The binder covers a mostly helical surface on the target, a sporulation initiation factor Spo0A C-terminal domain-containing protein from the Terrabacteria group. Aliphatic and aromatic side chains from several helices form a nonpolar patch, accompanied by charged residues and by loops near both ends of the chain.

Target sequence: MLGIKKRDTKQVFKAIAYQQGVSVSEVKERIQSTIDEMYYSDDPDVQAEFSSYFGKKRPTPEEYVYTMATKIKY

The starting design is an 84-residue minibinder: SKEFYEKLRELRIKLANEDISILGKVRILSPFTLVQDDFLSKAKKVDSEEEIKKIAEKKVKKLEKIYDRDVEIQKKIKEEEENQ

This is the structural model for those sequences.
Amino acid sequence: MLGIKKRDTKQVFKAIAYQQGVSVSEVKERIQSTIDEMYYSDDPDVQAEFSSYFGKKRPTPEEYVYTMATKIKY
Amino acid sequence: SKEFYEKLRELRIKLANEDISILGKVRILSPFTLVQDDFLSKAKKVDSEEEIKKIAEKKVKKLEKIYDRDVEIQKKIKEEEENQ
């Protein structure tokens, strides 16, 4: 079941790349860049929020988007 | 800017409660993350808090547009799949 969910996320990235006229690698690089801004942030509020979802892990773009889409945060 | 990230969090929470598929939520959050990347890139190029706020307001509007249009699209897709 888990493999199907990540495969579906890769297909979403392919669709976005097609719509924007860019490569899938560029889409993933941009998402990874956003992840890294949070992962390496010196802002303690950013770090605390990011860690609440991922702990000390540096997620892939697929993992990041899937986790953010499925976790409920009030 | 604080305004952009507060709106982004608000919309993520709202999206989590929408009655659409998990794949539909991924389809909306992926462009949200690209808007976030675009905001970060543009904000780094300016030194003025006033200009950063203008960029944030523009990107907030883009997040809202994506949400309002694409949630409805995903609701229609889910309804069609359930009628099949």

The binder's second helix supplies most of the starting interface, from I22 to K44, while its first helix contributes R9, R12 and A16. All structures and binding effects described here are computed predictions, not measurements. Each trial makes one substitution in the baseline, meaning the best design so far.

## Trial 1: R12->A

R12->A, in the binder's first helix, is computed to be strongly unfavorable. The arginine hydrogen-bonds to target Y64 and rests against target M68. Alanine has neither the reach nor a polar side chain, and the variant has no reliable bound position. Losing those interactions probably accounts for the result, and R12 stays.

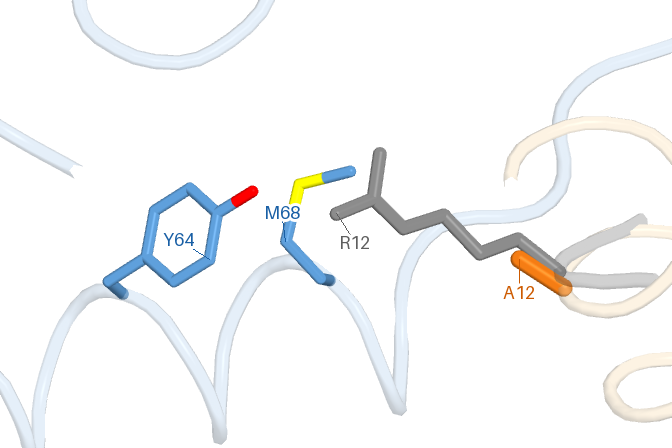
R12->A on the baseline pose, with the old side chain gray, the new one orange, and target Y64 and M68 blue. Here and below, any dashes link polar atoms that lie close in one sampled model; only those that persist from model to model count as bonds in the text.

## Trial 2: L23->K

With L23->K in the second helix, the design is far less likely to bind, by the model. Leucine lies against target D8, so a lysine might seem to offer a salt bridge, yet no dependable complex emerges. One reading is that leucine's nonpolar bulk matters more here than a complementary charge. The baseline keeps L23.

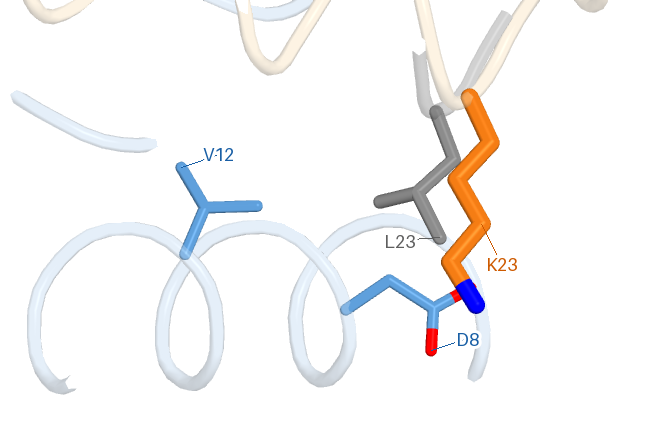
L23->K laid onto the baseline pose, beside target D8 and V12.

## Trial 3: V26->F

The second-helix substitution V26->F is computed to be strongly favorable. Valine touches target T9, V12, V65 and Y66. Phenylalanine keeps these partners and also reaches target I4, F13 and E62, while binder T33 gains contact with target Y64. The ring appears to fill a largely hydrophobic pocket that valine leaves partly empty. This variant becomes the baseline.

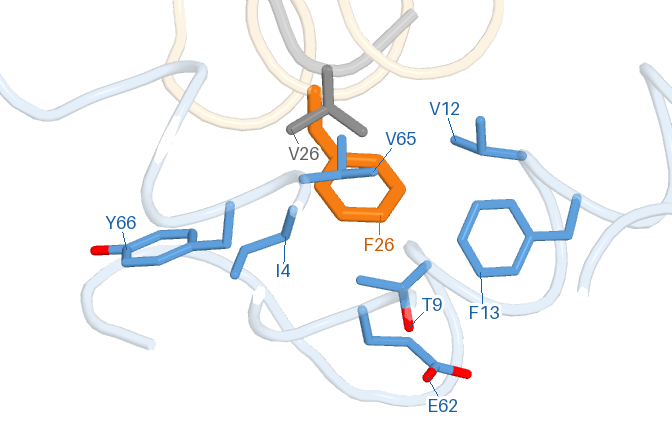
V26->F among target I4, T9, V12, F13, E62, V65 and Y66.

## Trial 4: L40->N

Farther along the second helix, L40->N makes binding much less likely, by the model. Leucine sits against target E37, whose side chain offers nonpolar carbons as well as a charge. The asparagine variant cannot be placed with confidence. Asparagine is more polar and a poorer helix former, and either property could be responsible. L40 is retained.

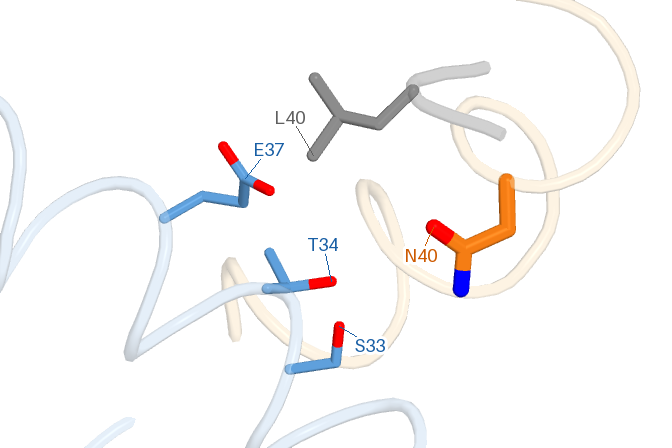
L40->N on the baseline pose, near target S33, T34 and E37.

## Trial 5: L40->F

At the same position, L40->F is computed to be highly unfavorable. Leucine's contact with target E37 gives way to an uncertain binding arrangement, although the side chain remains hydrophobic. Taken with the asparagine result, this suggests that the site depends on leucine's shape or helical preference. The baseline is unchanged.

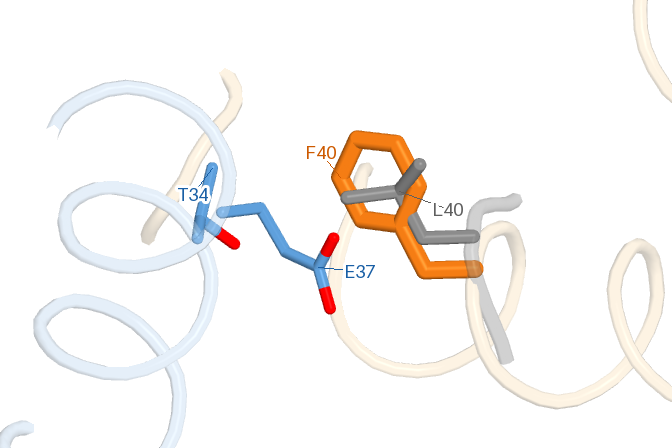
L40->F overlaid on the baseline pose, with target T34 and E37.

## Trial 6: F26->Y

F26->Y leaves the design far less likely to bind, by the model. Tyrosine keeps most of the ring's neighbors but loses target E62, and binder I22 loses target Y66. These changes look modest beside the outcome. A plausible cause is the added hydroxyl, since burying a polar group without a good hydrogen-bond partner is costly. F26 remains.

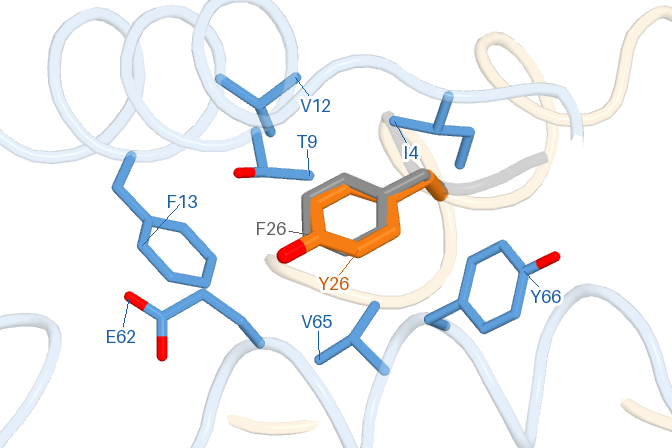
F26->Y with target I4, T9, V12, F13, E62, V65 and Y66.

## Trial 7: F26->R

Introducing a charge through F26->R is computed to be very unfavorable. Phenylalanine nestles among target residues including I4, V12, F13 and V65, whereas the arginine variant has no well-defined placement. Target E62 is nearby, but it probably cannot repay the cost of stripping water from a charged group in such nonpolar surroundings. The substitution is dropped.

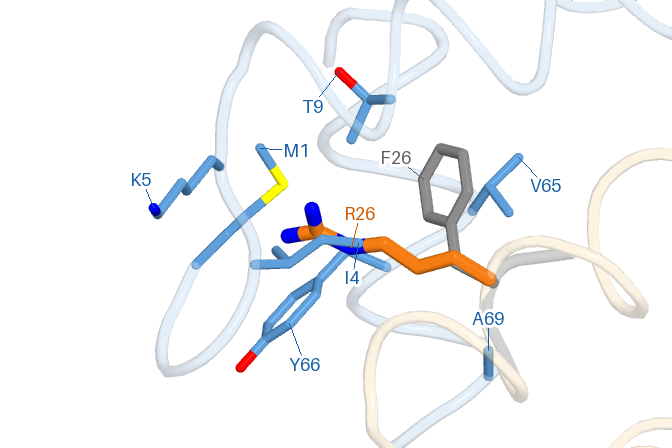
F26->R on the baseline pose, amid target M1, I4, K5, T9, V65, Y66 and A69.

## Trial 8: R9->A

By the model, a binder carrying R9->A in its first helix is much less likely to bind. In the current baseline, R9 forms a salt bridge with target E49 and a hydrogen bond to the backbone of target Y74. Alanine's side chain can make neither, and the complex becomes uncertain. R9 seems to tether this helix, and it is kept.

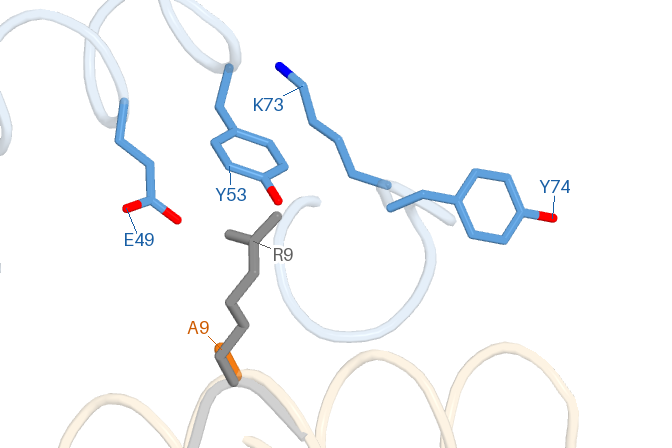
R9->A set on the baseline pose, with target E49, Y53, K73 and Y74.

## Trial 9: R12->Y

R12->Y is computed to be unfavorable by a wide margin. In this baseline, the arginine lies against target M68 and hydrogen-bonds to target Y53 and the backbones of target M68 and K71. Tyrosine yields no trustworthy complex. Its rigid, neutral ring presumably cannot replace a flexible, charged hydrogen-bond donor, so R12 stays.

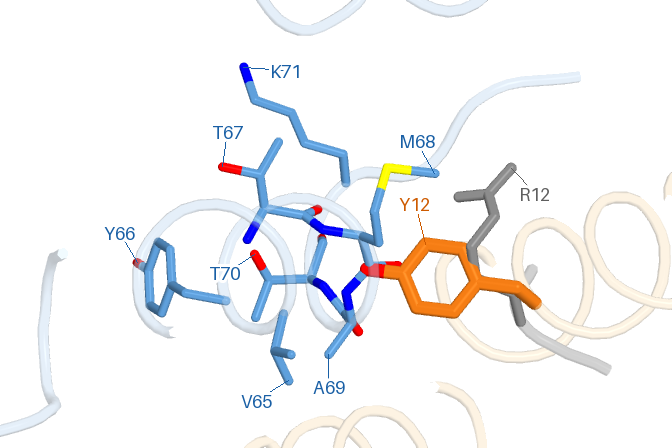
R12->Y on the baseline pose, alongside target V65 through K71.

## Trial 10: S30->E

Binding becomes far less likely, by the model, with S30->E in the second helix. Serine only grazes target V12, F13, I16 and V65, and the glutamate variant finds no convincing position. Light contact need not mean spare room: these neighbors are all hydrophobic and probably accommodate a larger, charged group poorly. The baseline retains S30.

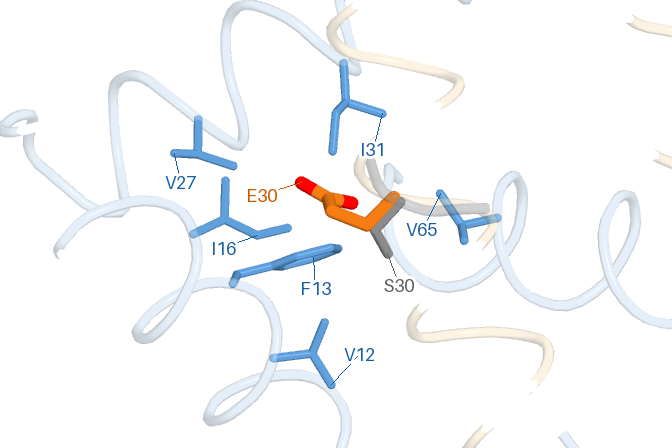
S30->E on the baseline pose, facing target V12, F13, I16, V27, I31 and V65.

## Trial 11: F26->W

Enlarging the ring with F26->W is computed to be strongly unfavorable. Tryptophan touches the same target residues as phenylalanine, but contacts shift elsewhere. Binder P31 and L34 gain target I16 and Q20, respectively, while binder I22 and T33 lose target Y66 and Y64. The extra bulk may force the helix to sit differently. F26 is kept.

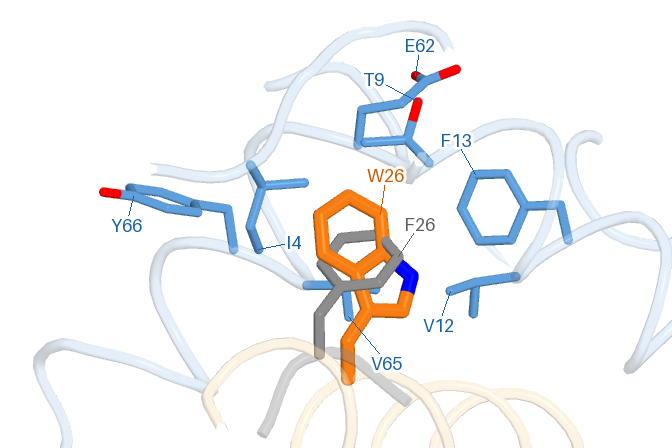
F26->W surrounded by target I4, T9, V12, F13, E62, V65 and Y66.

## Trial 12: T33->P

The T33->P variant is much less likely to bind, by the model. Threonine, within the second helix, meets target I31, T34 and Y64; with proline, no reliable interface is predicted. Proline lacks the backbone amide hydrogen used in helical hydrogen bonding, so it may distort this stretch as well as remove threonine's packing. T33 remains.

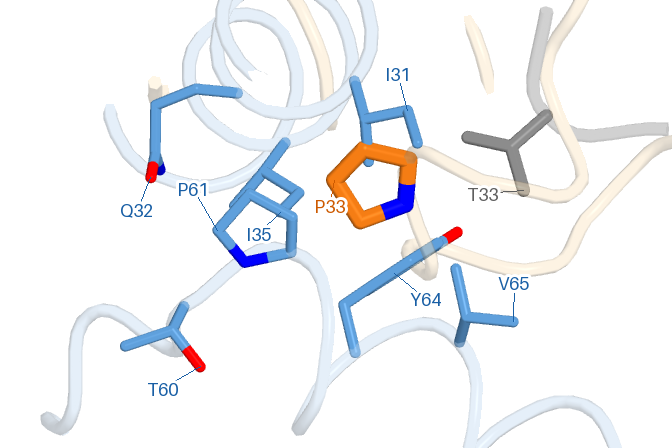
T33->P on the baseline pose, near target I31, Q32, I35, T60, P61, Y64 and V65.

## Trial 13: R27->K

R27->K, in the second helix, is computed to be highly unfavorable. Arginine leans on target V12, and the lysine variant cannot be positioned reliably despite having the same charge. That contact alone does not explain so large an effect. The baseline keeps R27.

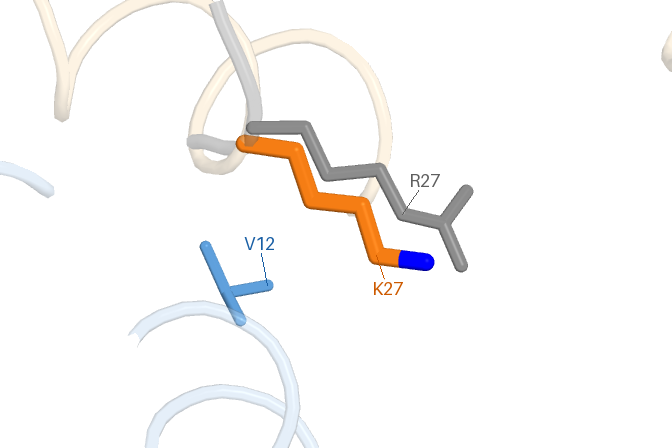
R27->K laid onto the baseline pose, next to target V12.

## Trial 14: L29->M

L29->M makes the design more likely to bind, by the model. From the second helix, leucine contacts target M68 and A69. Methionine keeps both and adds target V65, although binder A16 loses contact with target I72. The unbranched, flexible side chain probably follows this nonpolar surface more closely. M29 joins F26 in the baseline.

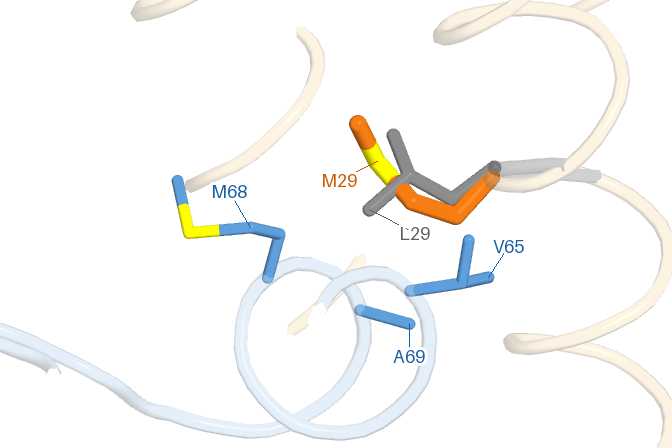
L29->M against target V65, M68 and A69.

## Trial 15: P31->K

Also in the second helix, P31->K is computed to be favorable. Proline scarcely reaches target I16, whereas lysine packs against it. Binder L23 gains target V12, and binder I22 loses target G3. The benefit could come from lysine's hydrocarbon stem, from relieving the helix of a proline, or from both. K31 is carried forward.

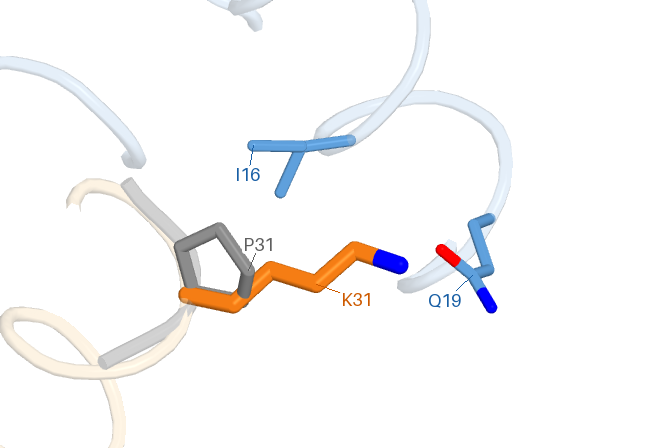
P31->K beside target I16 and Q19.

## Trial 16: R12->K

With R12->K, the design is about as likely to bind as the baseline, by the model. Arginine's interactions with target Y53, M68 and K71 are exchanged for a hydrogen bond to target Y64 and contact with target I72. Binder I13 gains target I72, K73 and Y74, while binder A16 loses target T70.

Set beside alanine and tyrosine, lysine suggests that this position needs a long, flexible, positive side chain, with some freedom in its partners. With no clear gain, R12 stays.

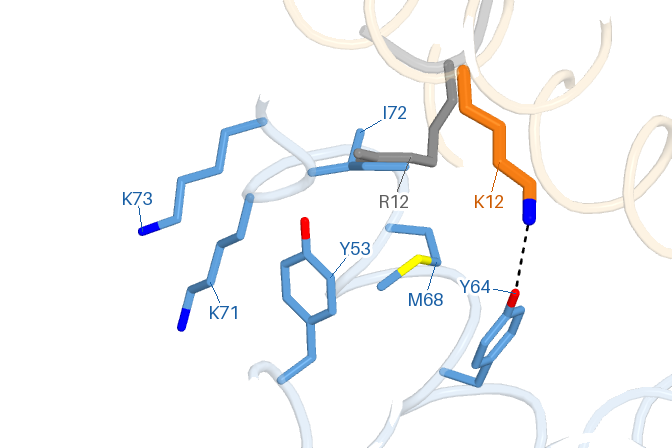
R12->K with target Y53, Y64, M68, K71, I72 and K73.

## Trial 17: N17->R

The first-helix substitution N17->R is computed to be roughly neutral. Asparagine just brushes target I72 and Y74, while arginine rests on the former and hydrogen-bonds to the latter. Contacts with this terminal loop may only offset the cost of immobilizing a long side chain and displacing water. N17 is retained.

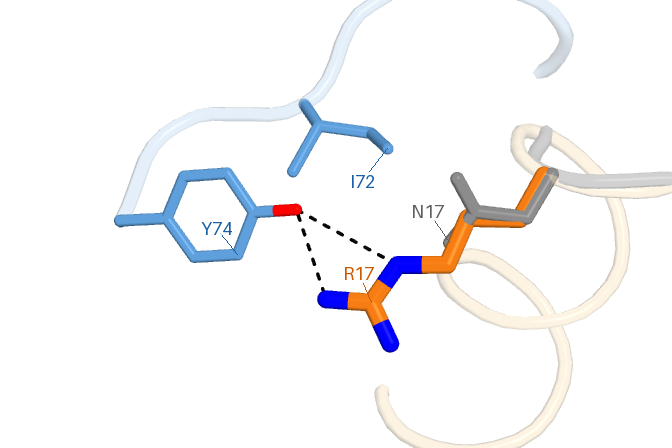
N17->R near target I72 and Y74.

## Trial 18: A16->Y

A16->Y leaves the likelihood of binding essentially unchanged, by the model. Alanine, in the first helix, touches target T70 and I72, and tyrosine adds target K71. Binder I13 also gains target I72, and binder D37 gains a backbone hydrogen bond with target T34. The loop seems to have room for a ring without rewarding it, and A16 remains.

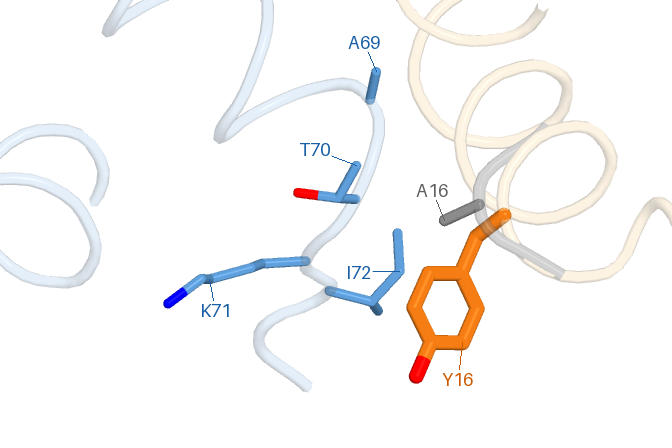
A16->Y alongside target A69, T70, K71 and I72.

## Trial 19: S30->D

S30->D is computed to be strongly unfavorable. Serine's faint contacts with target V12, F13, I16 and V65 give way to a complex that cannot be modelled confidently. Aspartate is shorter than glutamate yet also fares badly, which points to negative charge against a hydrophobic surface as the likely shared problem. S30 is kept.

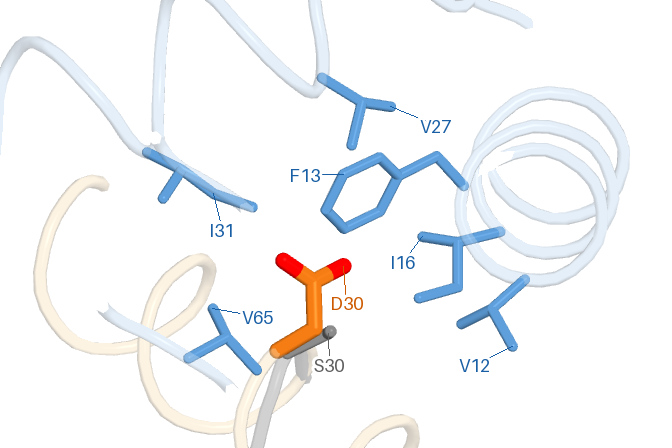
S30->D on the baseline pose, facing target V12, F13, I16, V27, I31 and V65.

## The resulting design

The best design overall is: SKEFYEKLRELRIKLANEDISILGKFRIMSKFTLVQDDFLSKAKKVDSEEEIKKIAEKKVKKLEKIYDRDVEIQKKIKEEEENQ

It carries V26->F, L29->M and P31->K. Its interface is predicted with confidence, and by the model it is far more likely to bind than the starting design.

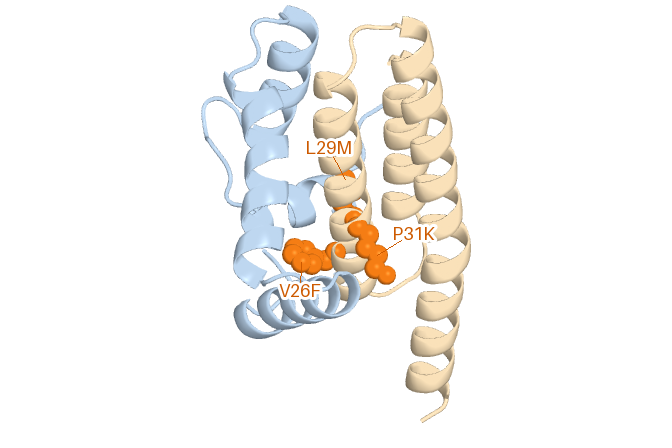
The whole final complex, with the target pale blue, the binder pale orange, and side chains that differ from the start as orange spheres.

## What this target wants from a binder

The predictions favor a helix that fits closely against the target's nonpolar patch. At binder position 26 they prefer phenylalanine, which reaches from target I4 and F13 to V65 and Y66; valine, tyrosine, tryptophan and arginine all fare much worse. Nearby on the binder, they favor methionine over leucine at 29 and lysine over proline at 31. They also support keeping leucine at 23 and 40, arginine at 27, a small neutral serine at 30 and threonine at 33.

On the binder's first helix, the predictions favor long, positive side chains: arginine at 9 to pair with target E49, and arginine or lysine at 12 to donate hydrogen bonds. The larger residues tried at binder positions 16 and 17 add contacts without a predicted benefit. Binder I22, L34 and Q36 provide further packing, and binder D37 and K44 form salt bridges with target R30 and E37, respectively, although no trial tests their importance.

The changes to avoid in the binder, according to the predictions, are an acidic residue at 30, lysine at 23 or 27, proline at 33, asparagine or phenylalanine at 40, and loss of the positive side chain at 9 or 12. At 26, the favored ring is one that fills the pocket without added polarity or bulk.